Changing a minibinder against a Uma2 family endonuclease

The starting design is a 91-residue minibinder that lays its fourth strand alongside a strand of its target, a Uma2 family endonuclease from Actinomycetota.

Starting design: GEEEIKSAFSEEEIKEAIREAFEEFVGGDVSAEVTELKAIYKDEDVVLYRARIVFEDKETGEKYVTHIIAIVPYEGELKADLIFLEKPEKQ

Target: MTTMRATIPTGPWTVADLDDLPRDSPTVRYELIDGALLVTSEPTLQHQRVNARLLRVLQDAAPPGLEVFLPIDVRLSPVRQIVPDITVVRSSDATGKRLSGRPLLVVEVQSPSTRAVDLTLKRRVLEETGVPSYWLVEPDALVLTVLELDGGTYREVARVSGDQPFDAVRPFPVRIVPADLSR

Modelled complex:
Amino acid sequence: MTTMRATIPTGPWTVADLDDLPRDSPTVRYELIDGALLVTSEPTLQHQRVNARLLRVLQDAAPPGLEVFLPIDVRLSPVRQIVPDITVVRSSDATGKRLSGRPLLVVEVQSPSTRAVDLTLKRRVLEETGVPSYWLVEPDALVLTVLELDGGTYREVARVSGDQPFDAVRPFPVRIVPADLSR
Amino acid sequence: GEEEIKSAFSEEEIKEAIREAFEEFVGGDVSAEVTELKAIYKDEDVVLYRARIVFEDKETGEKYVTHIIAIVPYEGELKADLIFLEKPEKQ
């Protein structure tokens, strides 16, 4: 009944603490980056439209053995847990309650307030985890930026906008046209 | 636009947005105050502020201090997304 207030957390943040945080609002997300807790809310309808359309494109193209998820908790360490907008994983890693391996692709659909974190803190975490591909979508500008891991750091391999297509090889063959995500 | 309103918000408006976001996260039974605020990063979209927050649990009277990073956009609605650098410490 009064658990939210009676459990004001103290000490360092860990992924175990996230289980005790309020889940009353579907728009609130909790992410943990090296003991720092990020609390964000769902952005605009355009964000959700772009996210939903990109999810559909990826799900339709995914080969057997790969699975494309709506936001899920991706626990990377006792002090690192993120909630990407889209996560592509091996089906063999998605057999339990929680993802048991590292993702093949993480996608963030950005807002002005999340962009700095996506390009700095989350980029570093994903590089260190070894996630092969990291995609960033600006939903209003309809820009897709594609980062791929090379020698332990991400390299921008593509930046396309509007009607310009991107033909992905990783995580699997699929064509993305940013303007189609706003249709 | 974005250059034109880079400092459109006063320090007091920013503190109030942070206080509101913080109290929403913790719950309605706390009273919070932003006691220190320092811009630590700026780019074309946002300013990041390091903030010191002191708050009191209204039911117990217990006081806490914590530090956060607030992400504040230059344009649109003044809302702060928060990064909690650590759990609060009881005073």
């Amino acid at each position: 009944m009064t658990t939210m207030r009676a459990t004001i957390p103290t000490g360092p943040w860990t992924v175990a603490d996230l289980d005790d945080l309020p889940r009353d609002s579907p728009t609130v997300r909790y992410e943990l980056i090296d003991g720092a807790l990020l609390v964000t809310s769902e952005p605009t309808l355009q964000h959700q439209r772009v996210n939903a359309r990109l999810l559909r494109v990826l799900q339709d193209a995914a080969p057997p053995g790969l699975e494309v998820f709506l936001p899920i908790d991706v626990r990377l360490s006792p002090v690192r847990q993120i909630v990407p907008d889209i996560t592509v994983v091996r089906s063999s890693d998605a057999t339990g309650k929680r993802l048991s391996g590292r993702p093949l692709l993480v996608v963030e659909v950005q807002s002005p307030s999340t962009r700095a974190v996506d390009l700095t803190l989350k980029r570093r975490v994903l590089e260190e985890t070894g996630v092969p591909s990291y995609w960033l979508v600006e939903p209003d500008a309809l820009v897709l930026t594609v980062l791929e891991l090379d020698g332990g750091t991400y390299r921008e391999v593509a930046r396309v906008s509007g009607d310009q297509p991107f033909d992905a090889v990783r995580p699997f063959p699929v064509r993305i046209v940013p303007a189609d995500l706003s249709r | 636009g974005e250059e034109e309103i880079k400092s459109a918000f006063s320090e007091e408006e920013i503190k109030e947005a942070i206080r509101e976001a913080f109290e929403e996260f913790v719950g309605g039974d706390v009273s919070a105050e932003v006691t220190e605020l320092k811009a630590i990063y700026k780019d074309e979209d946002v300013v990041l502020y390091r903030a010191r927050i002191v708050f009191e649990d209204k039911e117990t009277g217990e006081k806490y201090v914590t530090h956060i990073i607030a992400i504040v956009p230059y344009e649109g609605e003044l809302k702060a997304d928060l990064i909690f650098l650590e759990k609060p410490e009881k005073q």

Binder Leu82 and Phe84 pair backbones with target Val39 and Leu37. The binder's following loop lies along target Ile8 to Trp13, while its Asp81 hydrogen-bonds to target Ser113. All structures and outcomes here are computed rather than measured, with each effect judged by comparing predicted interfaces. Each step alters the working design, the best so far.

Step 1. Problem: What does E86Y do in the loop after the binder's fourth strand? Solution: It is predicted to impair binding. Glu86 hydrogen-bonds through its backbone to target Trp13. Tyrosine has the same backbone, yet the variant finds no reliable placement, so the ring may fit poorly.

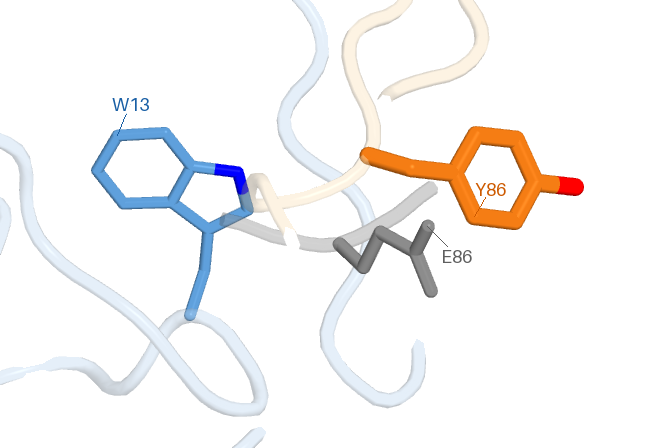
E86Y beside target Trp13, with the old side chain gray, the new one orange and target residues blue. Dashes in these pictures mark polar contacts in a single prediction; the discussion ignores those that don't recur across predictions.

Step 2. Problem: How does L82K fare on the fourth strand? Solution: It underperforms in silico. Leu82 pairs backbones with target Val39, but with lysine the complex becomes uncertain. A charge may be unwelcome beside that nonpolar residue.

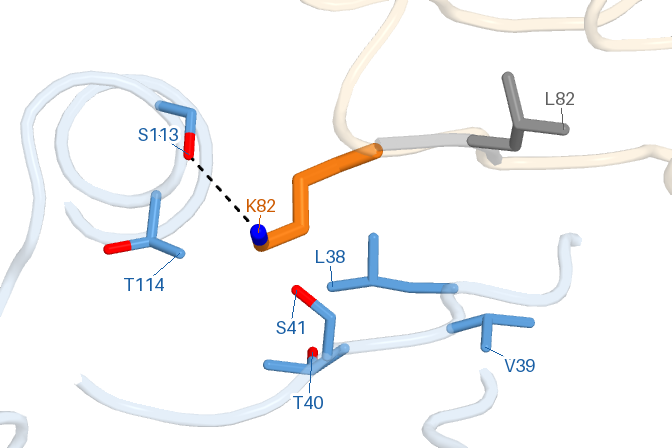
L82K with target Leu38 to Ser41, Ser113 and Thr114.

Step 3. Problem: What follows from the loop change P88E? Solution: The modelled interface deteriorates. Pro88 rests against target Ile8, whereas the glutamate variant has no dependable pose. Proline's rigidity and nonpolar ring may both be missed.

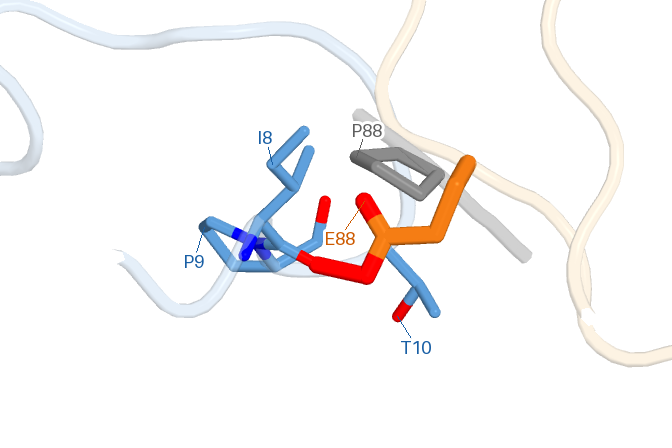
P88E near target Ile8, Pro9 and Thr10.

Step 4. Problem: What about E86L in the same loop? Solution: The prediction is about level, and the working design stays. Leu86 leans on target Pro12, while the backbone hydrogen bond to target Trp13 passes to binder Phe84. Glutamate's charge thus seems dispensable.

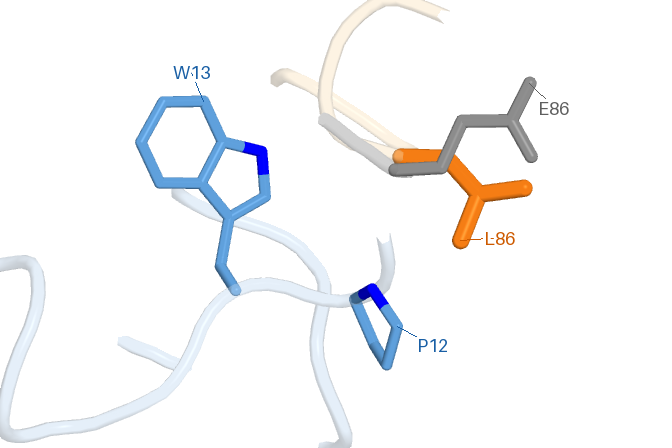
E86L beside target Pro12 and Trp13.

Step 5. Problem: Next door, what does K87M do? Solution: It is predicted to diminish binding. Lys87 stretches along target Pro9 to Trp13, hydrogen-bonds to that loop's backbone and forms a salt bridge with target Asp17. Methionine offers similar length without the charged tip, which may explain why no convincing pose emerges.

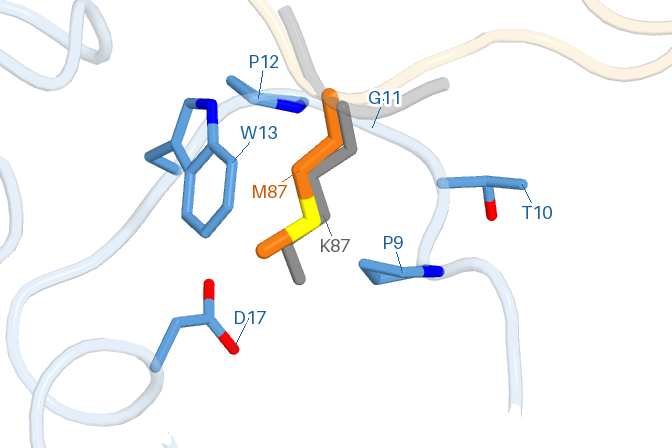
K87M with target Pro9 to Trp13 and Asp17.

Step 6. Problem: How does D29Y+F84A compare? Solution: It comes out behind in the prediction, with no trustworthy placement. Asp29, in a loop, has no steady target contact, while Phe84 covers target Trp13, Leu37 and Val39. Alanine would leave that nonpolar patch underfilled, though either change could be responsible.

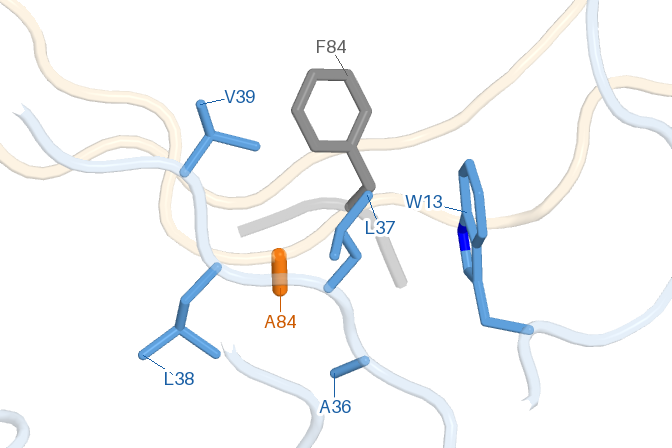
F84A, laid onto the earlier design's pose, with target Trp13 and Ala36 to Val39.

Step 7. Problem: What happens with F84H+K87S? Solution: The pair is predicted to impair binding, and its pose is uncertain. Histidine brings polarity to the patch around target Leu37, and serine lacks lysine's reach and charge for target Asp17. Their effects cannot be separated.

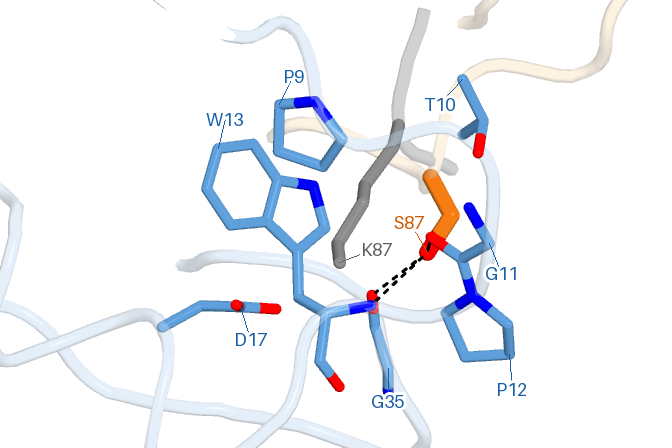
K87S with target Pro9 to Trp13, Asp17 and Gly35.

Step 8. Problem: What does F25A+L82F do on the first helix and fourth strand? Solution: The modelled interface improves, and this becomes the working design. Phe25 lay against target Leu21, Leu37 and Val39. Ala25 keeps Val39 and adds a backbone hydrogen bond to target Tyr30, while Phe82 retains its strand pairing and also presses on Val39. The binder shifts, bringing its Glu24 to target Thr27 and Val28 but costing Lys87 some hydrogen bonds. Moving bulk from helix to strand may seat it better.

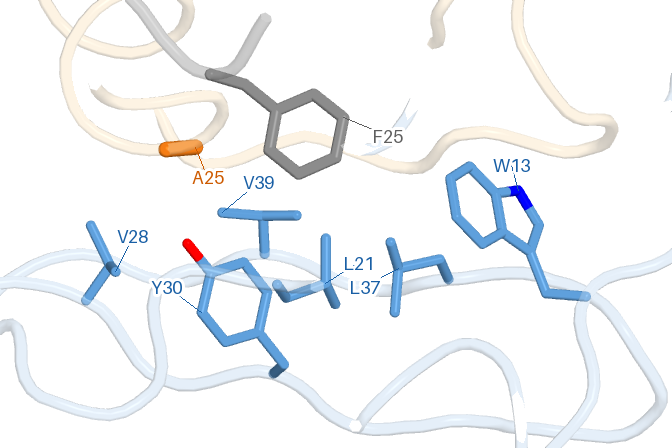
F25A among target Trp13, Leu21, Val28, Tyr30, Leu37 and Val39.

Step 9. Problem: How does Y64W+A80D fare on the third and fourth strands? Solution: It underperforms in silico. Tyr64 now rests on target Arg5, and Ala80 grazes target Ser41. The variant cannot be placed reliably, perhaps because of the larger ring, the new charge or both.

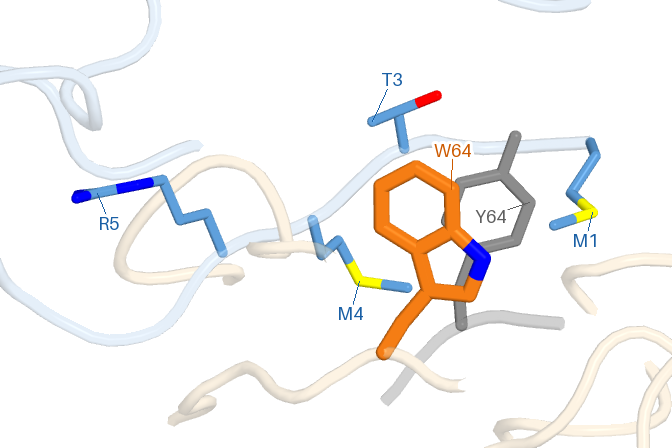
Y64W near target Met1, Thr3, Met4 and Arg5.

Step 10. Problem: What comes of P73F on the third strand? Solution: It is predicted to boost binding greatly, and is carried forward. Pro73 makes no lasting target contact, whereas Phe73 reaches target Pro112 and Ser113. Aromatic rings stack well against proline, and this added surface probably outweighs the contacts lost by binder Glu24 and Phe82.

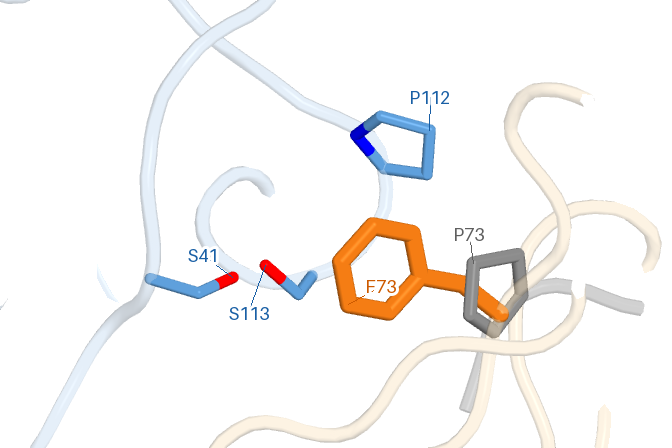
P73F with target Ser41, Pro112 and Ser113.

Step 11. Problem: How does D43N+F84I compare? Solution: It comes out far behind in the prediction. Loop position 43 has no steady target contact before or after, and Ile84 keeps phenylalanine's contacts with target Trp13, Leu37 and Val39. The contacts do not explain the drop.

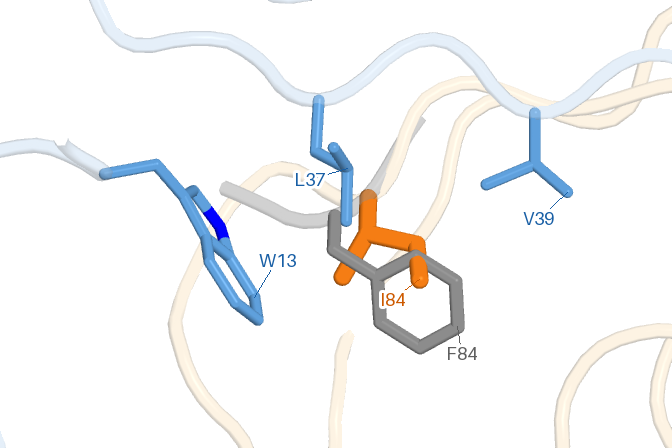
F84I against target Trp13, Leu37 and Val39.

Step 12. Problem: What about D45T+F84W? Solution: Predicted binding is essentially unchanged, so neither is kept. In its loop, Thr45 only brushes target Pro112, which Asp45 lay against. Trp84 keeps target Trp13 and Leu37 but loses Val39, which binder Phe82 picks up. The larger ring appears tolerated in this combination.

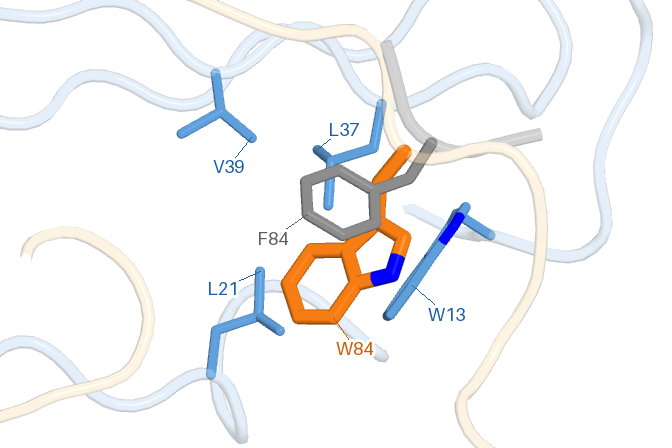
F84W with target Trp13, Leu21, Leu37 and Val39.

Step 13. Problem: What does L85P do just past the fourth strand? Solution: It outperforms in silico and joins the working design. Leu85 sits against target Pro9 and Ala36, while Pro85 only skims the surface. However, binder Glu86 gains contact with target Gly11, and Lys87 pairs backbones with Gly11 and touches target Ile8. Proline may hold the loop in a shape that suits these neighbours.

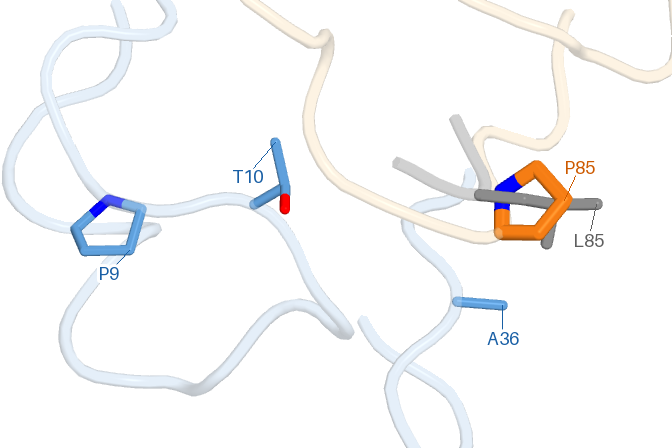
L85P near target Pro9, Thr10 and Ala36.

Step 14. Problem: How does V26N+V46W fare on the first helix and second strand? Solution: The modelled interface deteriorates sharply. Val26 packs and pairs backbones with target Met4, but Asn26 merely grazes target Pro22. Trp46 keeps valine's contact with target Pro112, adding a hydrogen bond there and contact with target Ala116. Binder Ala25, Glu86 and Lys87 each lose a contact. Either the loss of Met4 or tryptophan's bulk could be the cause.

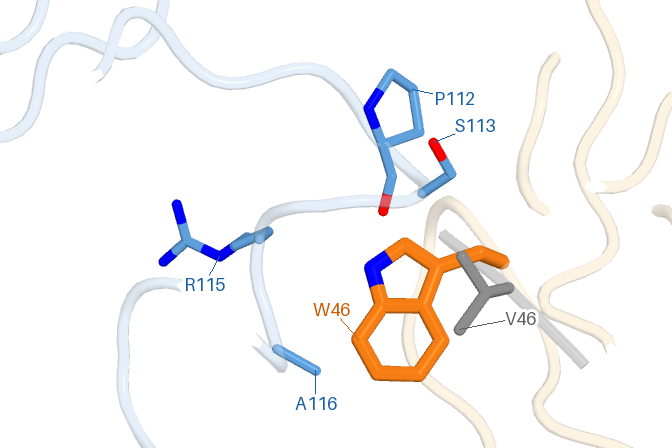
V46W with target Pro112, Ser113, Arg115 and Ala116.

Step 15. Problem: What follows from F84I+E89K? Solution: The pair is predicted to improve binding, and is kept. Ile84 preserves the packing and hydrogen bonds with target Trp13 and Leu37 but gives up Met4 and Val39. Lys89, like Glu89, touches target Thr10, and binder Tyr64 gains a hydrogen bond and packing with target Arg5. F84I also appears in step 11, with another partner and before L85P, so its own effect remains unresolved.

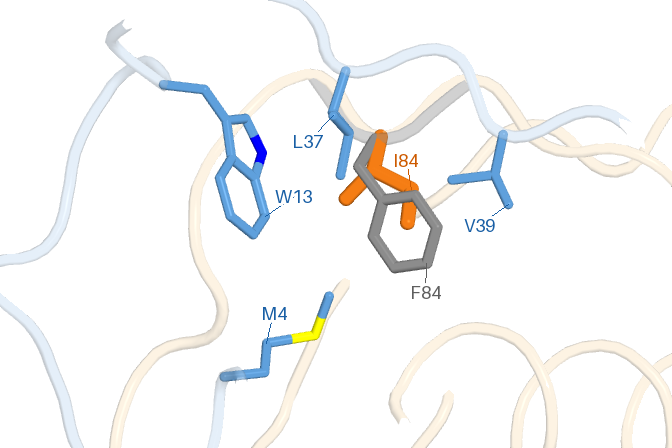
F84I with target Met4, Trp13, Leu37 and Val39.

The best design overall carries F25A+P73F+L82F+F84I+L85P+E89K. It comes out far ahead of the start in the prediction, with a confidently modelled interface.

Final design: GEEEIKSAFSEEEIKEAIREAFEEAVGGDVSAEVTELKAIYKDEDVVLYRARIVFEDKETGEKYVTHIIAIVFYEGELKADFIIPEKPKKQ

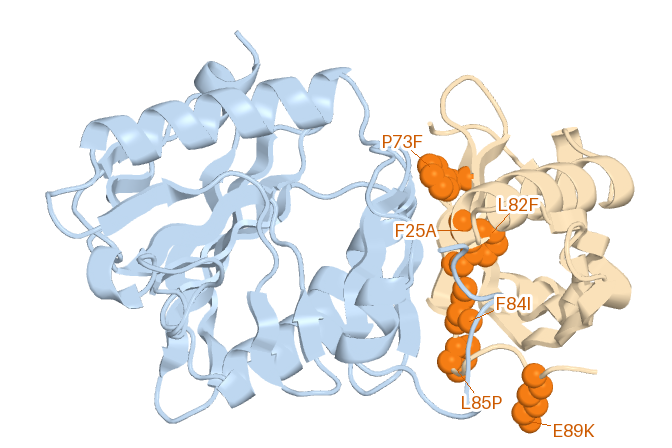
The final complex, with the target pale blue, the binder pale orange and side chains that differ from the start as orange spheres.

For this target, the predictions favor a strand paired with its Leu37 and Val39, bearing sizeable nonpolar side chains at binder positions 82 and 84. Phe82 succeeds together with a small Ala25. They favor phenylalanine at 73, facing target Pro112 and Ser113, and prolines at 85 and 88 around a Lys87 that reaches target Asp17. Binder Asp81 retains its hydrogen bond to target Ser113, while Val26 and Tyr64 hold target Met4 and Arg5.

The predictions argue against lysine at binder position 82, tyrosine at 86, methionine at 87 and glutamate at 88. Alanine or histidine at 84, and the replacements at 26 and 64, are also suspect, though tested only in pairs.